# Antibody replacements at the surface of an archaeal core-binding domain

The target is a core-binding (CB) domain-containing protein from a Candidatus Bathyarchaeota archaeon. Its site spans helices and adjoining loops, with charged side chains beside a hydrophobic patch. All structures and binding effects here are computed, not measured.

Target: MDEIYDFDVAIRRHRKILAQLRHGELALSFLDHIASFGLSKASVAKHAGHLISLLRVMDFDPATATRKDVERIVAWINSQPYREWTRRDKKLVLKKFIQYAKCGSCDRDTPYPPEVGWIKRRENGRDCRVKPDAP

Starting antibody Fv: VH: EVHLVESGGALVKPGGSLKLSCAASGFTSNFPFMSWVRQTPDKRLEWVATINIALGVTYYPDSVKGQFTISRDNAKNTLYLQMSSLKSEDTAMYYCSIGNDSGMNYWGQGTSVTVSS VL: DVLMTQTPLSLPVSLGDQASISCKSSQSALLSDGNNYLEWYLQKPGQSPKLLVYKASNRFSGVPDRFSGSGSGTDFTLKISRVEAEDLGTYYCFQNLQRTAAFGGGTKLEIK

Predicted complex (target, then binder):
């Protein structure tokens, strides 16, 4: 009948799972934060699902994450049998979550911390491999 | 619903080496951390190694760092502990465990290592 | 390395009594998410250790509600509100800070 009702069920289930994970309360706080910026319930549910898989393997404190910590979990995302858009979405959720953990906000105008800023959002949208040659 | 079976415990002379195995079966996808914990004859428990099987990162206490190596068979659900330069202080029951953020959810029955002349 | 100190070393009780076990750590168990990563394990005679409590106060699945954990930072307590025969064994606290971890020395719960 109402598809918004189905997303509410998914969000409640995902929040229950997150509450049992390490850093789960921070993840719940993050979801409330992004929901306050007007994301759809479908988008919030998707963020929660990605956080579950990320937190299950995360062995570092997101608030003090190092560049090497982030590199390891990005490599893990890339090694999974995911579709390209799933990898892109998980990397974006990771970037925003680490930003939130370190800065208290993930609004669009706040620069990403250096530990995550290197993560590109698209694998084949922009070519950032080669710069023009030196003068 | 995860079952862990340790093997490879033996009587070893001081200075010797030994490799322990832990075969895991059942549903393990929610349990990224596998660990070795030993119990010495005085019943103290000592954590000796953990591997994050998703990220490949390993952790050790200072007391066994450089002496023990935890590893996993990529093709099998089998955990190893390579022990070298064994001393009498390494005499213990060695347990394998698997867990997540809730702690070490499942434990094996242990395998006994005795280091004696 | 983290040093964990449990008291008492031995705790004789009568069935139905309340039991209380203390665990103190040389480093705070509190992480940036506001949770204390302190676990309690019970090892019954002849068995492997079993998880009772995680994150200081959350009972693991199947653990009776007569077990309760509390505390924060460096000081933690496990209470058993009414000791039953199946509660006998040795209790261990364990601090798991992801990169470092340590067990306490154990507390043997036994019947008078």
């Amino acid at each position: 009948m109402d598809e918004i009702y189905d997303f509410d069920v998914a969000i409640r289930r995902h929040r229950k799972i997150l509450a049992q994970l390490r850093h789960g309360e921070l993840a719940l706080s993050f979801l409330d934060h992004i929901a306050s910026f007007g994301l759809s319930k479908a988008s919030v549910a998707k963020h929660a699902g990605h956080l579950i898989s990320l937190l299950r393997v995360m062995d570092f404190d997101p608030a003090t994450a190092t560049r090497k910590d982030v590199e390891r979990i990005v490599a893990w995302i890339n090694s999974q049998p995911y579709r390209e858009w799933t990898r892109r979405d998980k990397k974006l959720v990771l970037k925003k979550f680490i930003q939130y953990a370190k800065c208290g906000s993930c609004d669009r105008d706040t620069p990403y911390p250096p530990e995550v800023g290197w993560i590109k959002r698209r694998e084949n949208g922009r070519d950032c491999r080669v710069k023009p040659d030196a003068p | 619903e995860v079952h862990l079976v340790e093997s490879g415990g033996a009587l070893v002379k001081p200075g010797g080496s030994l490799k322990l195995s832990c075969a895991a079966s059942g549903f393990t996808s929610n349990f990224p951390f596998m660990s070795w914990v030993r119990q010495t004859p005085d019943k103290r428990l000592e954590w000796v190694a953990t591997i994050n099987i998703a990220l490949g990162v390993t952790y050790y206490p200072d007391s066994v760092k450089g002496q023990f190596t935890i590893s996993r068979d990529n093709a099998k659900n089998t955990l190893y502990l390579q022990m070298s330069s064994l001393k009498s202080e390494d005499t213990a029951m060695y347990y394998c465990s698997i867990g997540n953020d809730s702690g070490m959810n499942y434990w094996g029955q242990g395998t006994s290592v005795t280091v004696s002349s | 390395d983290v040093l964990m100190t449990q008291t008492p070393l031995s705790l004789p009780v009568s069935l139905g009594d309340q039991a209380s076990i203390s665990c103190k750590s040389s480093q705070s168990a509190l992480l940036s998410d506001g949770n204390n990563y302190l676990e309690w394990y019970l090892q019954k005679p002849g068995q492997s250790p079993k998880l009772l409590v995680y994150k200081a106060s959350n009972r693991f699945s199947g653990v009776p509600d007569r077990f309760s954990g509390s505390g924060s930072g460096t000081d933690f307590t496990l209470k058993i509100s009414r000791v039953e025969a199946e509660d006998l064994g040795t209790y261990y606290c364990f601090q798991n800070l992801q990169r470092t971890a340590a067990f306490g020395g154990g507390t043997k719960l036994e019947i008078k």

Numbering is sequential along each chain. Each step is compared with the baseline, the best design up to that point.

## The heavy-chain CDR-H3 loop

Step 1 makes heavy-chain S102L, at a serine with no steady target contact. The modelled interface improves, and this becomes the baseline. Leucine only grazes target Gln20, and some contacts elsewhere lapse, so the gain has no clear explanation.

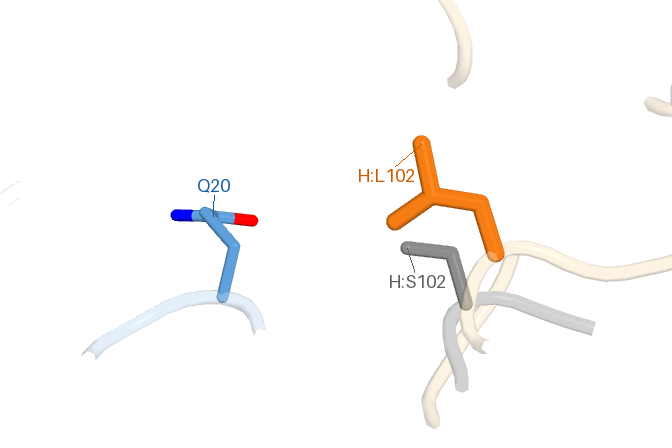
Heavy-chain S102L beside target Gln20, with the old side chain gray, the new one orange and target residues blue. These views use one predicted model apiece and draw its polar contacts as dashes; the text goes by what most predictions agree on, which may be fewer bonds.

## Contacts around target Arg22 and Asp59

Step 2 combines heavy-chain F33G + V57I with light-chain S32G + R99H. The heavy-chain originals rest against target Asp59 and Arg72, respectively; light-chain Ser32 hydrogen-bonds to target Asp61, and light-chain Arg99 pairs with target Asp69. The set is predicted to be very harmful and is dropped. No reliable pose emerges, perhaps because the glycines remove supporting side chains while histidine gives up a dependable positive charge.

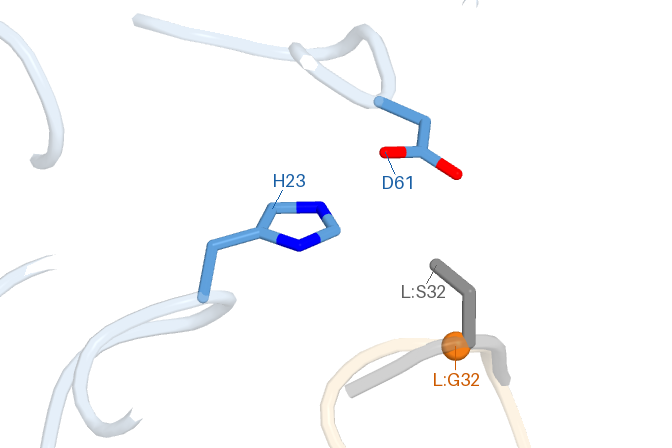
Light-chain S32G near target His23 and Asp61, with the variant overlaid on the earlier pose.

Step 3 joins heavy-chain L55I + D101E to light-chain Y37D + Q98L. Heavy-chain Leu55 lies against target Val57, Ile73 and Trp76, while heavy-chain Asp101 forms a salt bridge with target Arg22. Both light-chain residues touch that arginine, and Gln98 also meets target Asp59. Predicted binding falls sharply, so the baseline stands. Branched closer to its backbone, isoleucine retains only target Trp76, and the Arg22 salt bridge shifts to light-chain Asp37. Poorer hydrophobic packing may contribute.

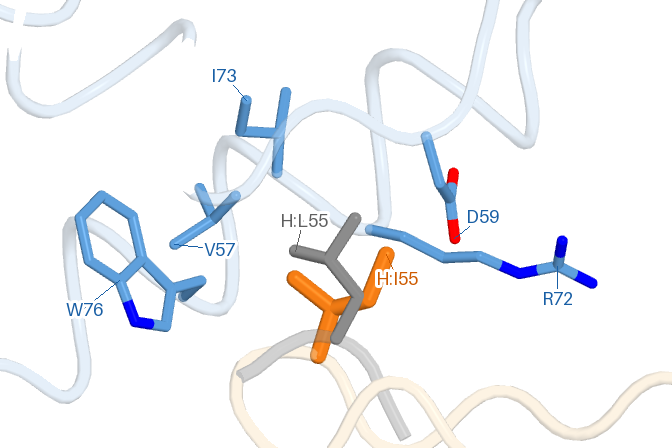
Heavy-chain L55I among target Val57, Asp59, Arg72, Ile73 and Trp76.

Step 4 tests heavy-chain Y59K + D101Y with light-chain L31F + Y37F. Heavy-chain Tyr59 hydrogen-bonds to target Asp59, and the other originals meet target Arg22, light-chain Leu31 only faintly. The modelled interface deteriorates greatly, and the set is discarded. Lysine finds no steady partner despite the nearby acid, and heavy-chain Tyr101 leaves Arg22 for target Gln20 and Leu21. Light-chain Phe31 reaches target His23 and Asp61, while Phe37 stays on Arg22. The lost polar bonds probably outweigh the added packing.

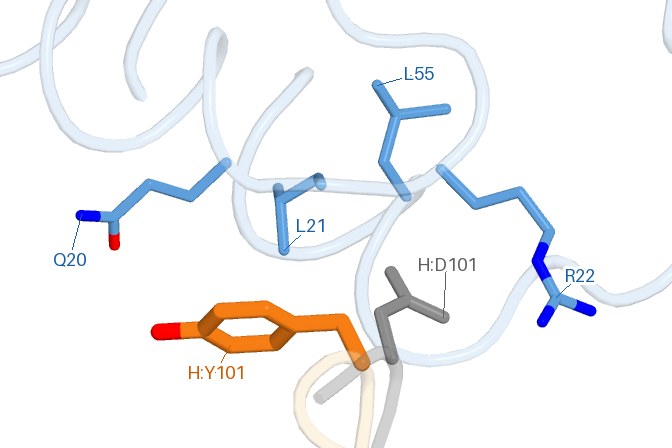
Heavy-chain D101Y with target Gln20, Leu21, Arg22 and Leu55.

Step 5 introduces heavy-chain P32D with light-chain Y37W + Q98D + R99H. The proline brushes target Arg56, while the light-chain residues contact target Arg22, Asp59 and Asp69. These replacements are predicted to impair binding severely and are not kept. The complex has no trustworthy pose. Adding an acid and removing a base near the target's aspartates could create repulsion.

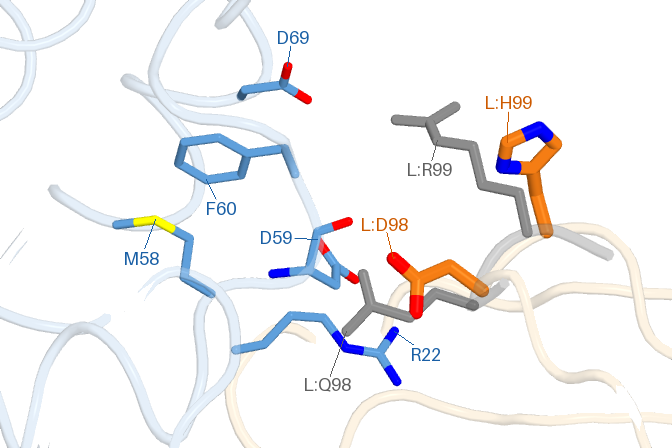
Light-chain Q98D + R99H near target Arg22, Met58, Asp59, Phe60 and Asp69, with the variant overlaid on the earlier pose.

## The edges of the interface

Step 6 makes heavy-chain V57G + G103D. The valine rests on target Arg72, and the glycine has no stable contact. The pair is predicted to boost binding and enters the baseline. Heavy-chain Gly57 just skims target Asp59 and Arg72, and Asp103 finds no lasting partner. Heavy-chain Asn30 gains a hydrogen bond to target Arg56, so a small repositioning may be responsible.

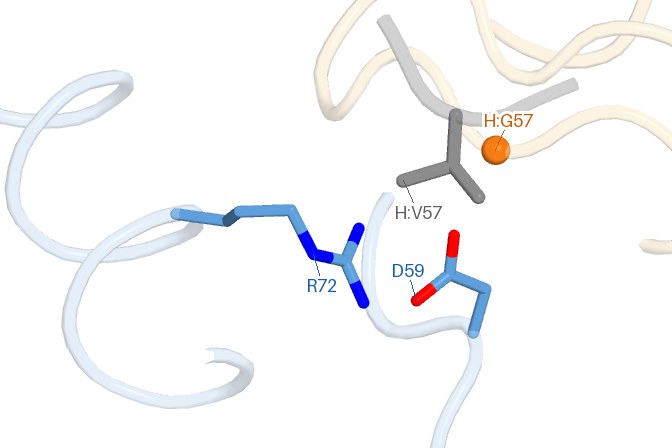
Heavy-chain V57G beside target Asp59 and Arg72.

Step 7 is light-chain L97M, at a leucine that scarcely reaches target Arg22. It is predicted to be harmless but brings no clear gain, and the baseline stays. Methionine is equally peripheral, which probably explains the tolerance.

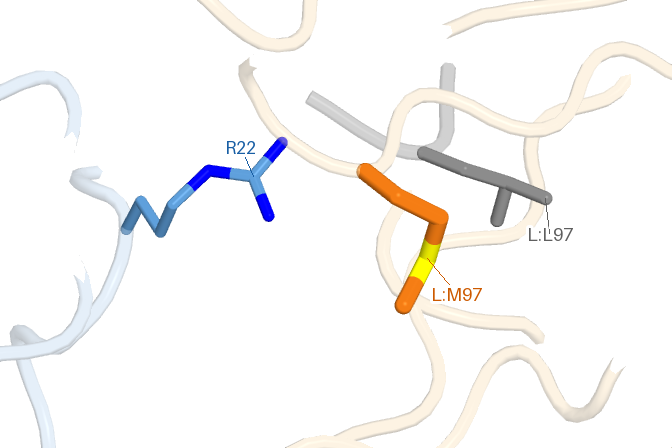
Light-chain L97M near target Arg22.

Step 8 makes light-chain Y54F, where a framework tyrosine lightly touches target Gln20. Predicted binding is essentially unchanged, and tyrosine is retained. Phenylalanine keeps the faint contact, suggesting that the hydroxyl contributes little in this baseline.

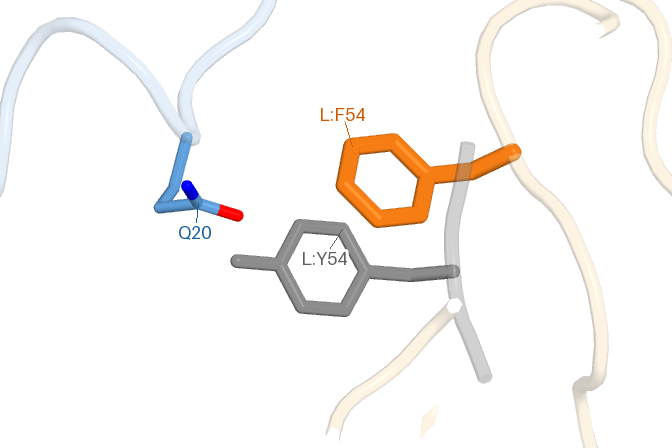
Light-chain Y54F beside target Gln20.

## The hydrophobic patch and the Arg22 region

Step 9 pairs heavy-chain A54W with light-chain Y37E. The alanine sits against target Val57 and Trp76, and the tyrosine against target Arg22. The pair is predicted to diminish binding greatly and is set aside. Both new residues keep those partners, but glutamate forms no salt bridge. Crowding by tryptophan or loss of the tyrosine ring could be the cause.

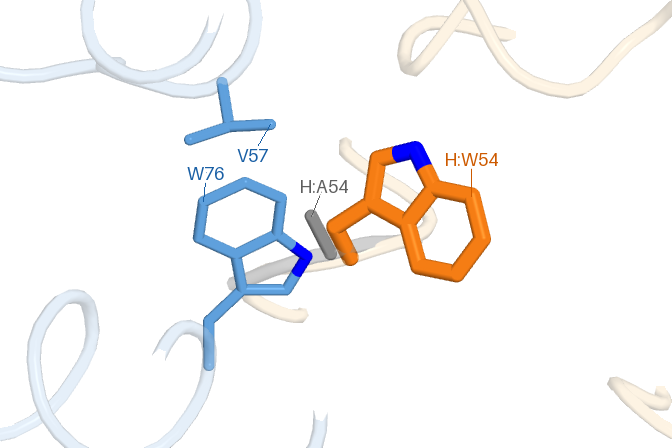
Heavy-chain A54W against target Val57 and Trp76.

Step 10 combines heavy-chain G99R with light-chain N35E + N96D + L97M. The glycine has no steady contact; light-chain Asn35 and Asn96 hydrogen-bond to target Glu25 and Arg22, respectively, and Leu97 grazes Arg22. The set is predicted to be helpful and becomes the baseline.

Light-chain Asp96 keeps its backbone hydrogen bond to Arg22 and adds a salt bridge, while Met97 remains marginal. Heavy-chain Asp101 now pairs with target Arg56, and heavy-chain Leu102 forms a backbone hydrogen bond with target Gln20. These gains plausibly outweigh placing heavy-chain Arg99 near Arg22 and light-chain Glu35 against Glu25, both like-charge pairings, although no single replacement can be credited.

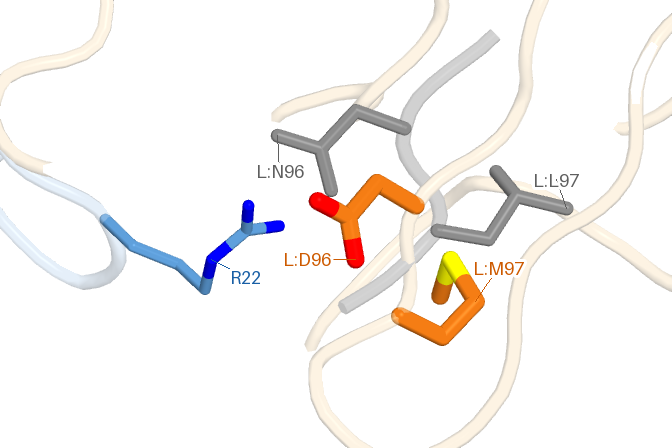
Light-chain N96D + L97M beside target Arg22.

Step 11 tests heavy-chain P32M with light-chain L31D, whose original side chains lie on target Val57 and Arg22, respectively. The modelled interface deteriorates, so neither is adopted. Aspartate gains a salt bridge to Arg22 and methionine still meets Val57, but heavy-chain Phe33 loses its Val57 contact. Removing the rigid proline may unsettle that loop.

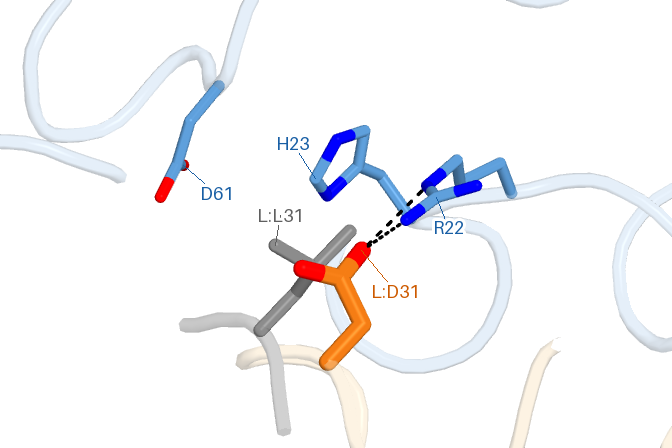
Light-chain L31D near target Arg22, His23 and Asp61.

## The heavy-chain loops and their neighbours

Step 12 makes heavy-chain D103R, reversing the charge of a residue that now touches target Gln20. The replacement is predicted to be neutral and is not carried forward. Arginine makes no steady contact, and its acceptance suggests that charge matters little here.

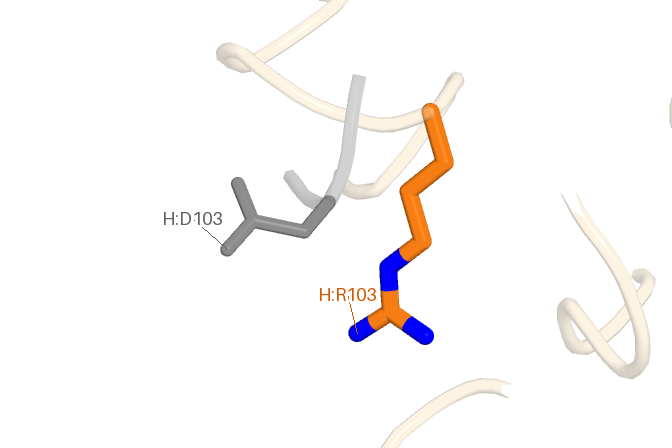
Heavy-chain D103R, with the old binder overlaid on the new pose and no target residue close enough to draw.

Step 13 joins heavy-chain A54W, at the alanine facing target Val57 and Trp76, to light-chain E35Y, at the glutamate touching target Glu25. A large loss of binding is predicted, and the baseline holds. Tyrosine hydrogen-bonds to Glu25 and tryptophan keeps the alanine's partners, but heavy-chain Pro32 and Phe33 both leave target Val57. The large ring may wedge the surfaces apart.

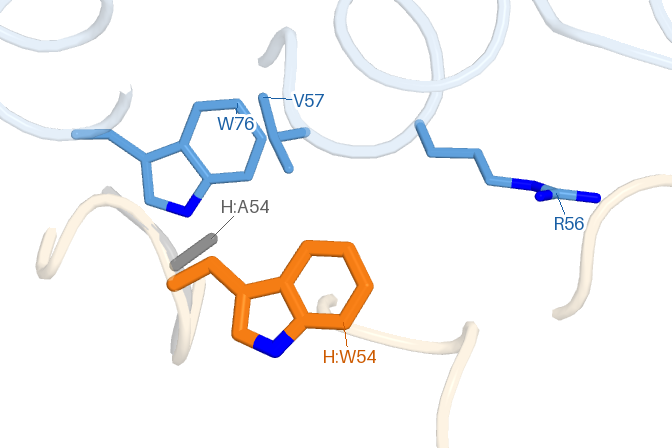
Heavy-chain A54W near target Arg56, Val57 and Trp76.

Step 14 makes heavy-chain F33Y + A54L. Both originals contact target Val57, with phenylalanine also on Asp59 and alanine on Trp76. The pair is predicted to be strongly harmful and is rejected. Tyrosine loses Val57, leucine loses Trp76, and heavy-chain Leu55 slips off target Ile73. Extra bulk again seems to disturb the fit, although position 54 is never changed alone.

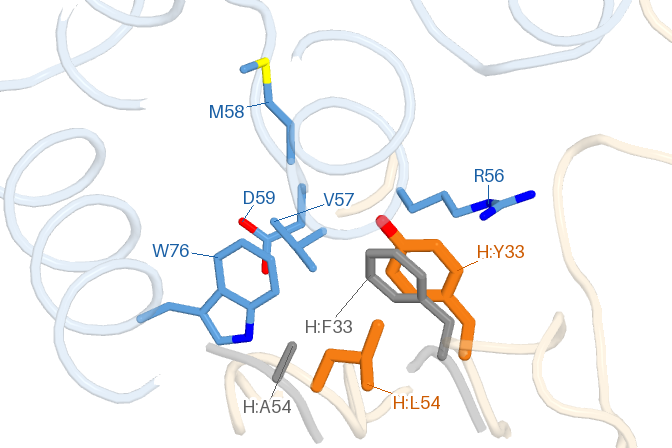
Heavy-chain F33Y + A54L among target Arg56, Val57, Met58, Asp59 and Trp76.

## The complex and the target's preferences

The best design is that of step 10, carrying heavy-chain V57G + G99R + S102L + G103D and light-chain N35E + N96D + L97M. Its modelled interface is confident, and it is predicted to bind far better than the starting antibody.

Final design: VH: EVHLVESGGALVKPGGSLKLSCAASGFTSNFPFMSWVRQTPDKRLEWVATINIALGGTYYPDSVKGQFTISRDNAKNTLYLQMSSLKSEDTAMYYCSIRNDLDMNYWGQGTSVTVSS VL: DVLMTQTPLSLPVSLGDQASISCKSSQSALLSDGENYLEWYLQKPGQSPKLLVYKASNRFSGVPDRFSGSGSGTDFTLKISRVEAEDLGTYYCFQDMQRTAAFGGGTKLEIK

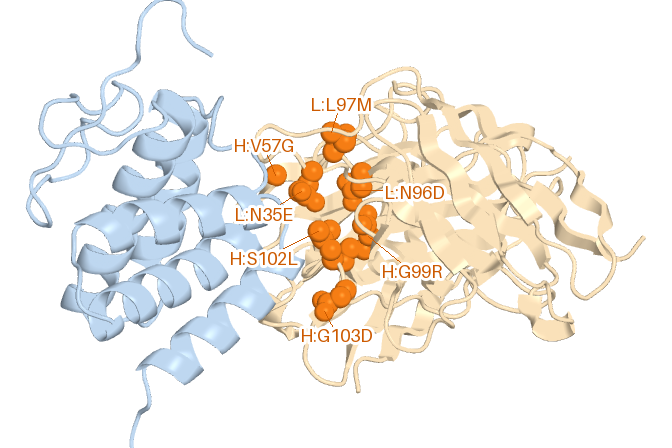
The final complex, with the target pale blue, the binder pale orange and side chains that differ from the start as orange spheres.

The predictions favor a close hydrophobic fit over target Val57, Ile73 and Trp76, supplied by a small heavy-chain Ala54 beside Leu55, with Pro32 and Phe33 in support. Target Arg22 suits an acid at light-chain position 96 alongside light-chain Tyr37 and Gln98, while heavy-chain Asp101 answers target Arg56 and Leu102 covers target Gln20 to Arg22. The target's Asp59, Asp61 and Asp69 favor hydrogen-bond donors and positive charge, provided by heavy-chain Asn52 and Tyr59 and light-chain Ser32 and Arg99.

Light-chain positions 54 and 97 and heavy-chain position 103 tolerate the alternatives tested. The predictions disfavor enlarging heavy-chain Ala54, replacing light-chain Tyr37 or Arg99, and trading existing packing for an extra salt bridge, though each of these cautions rests on combined replacements.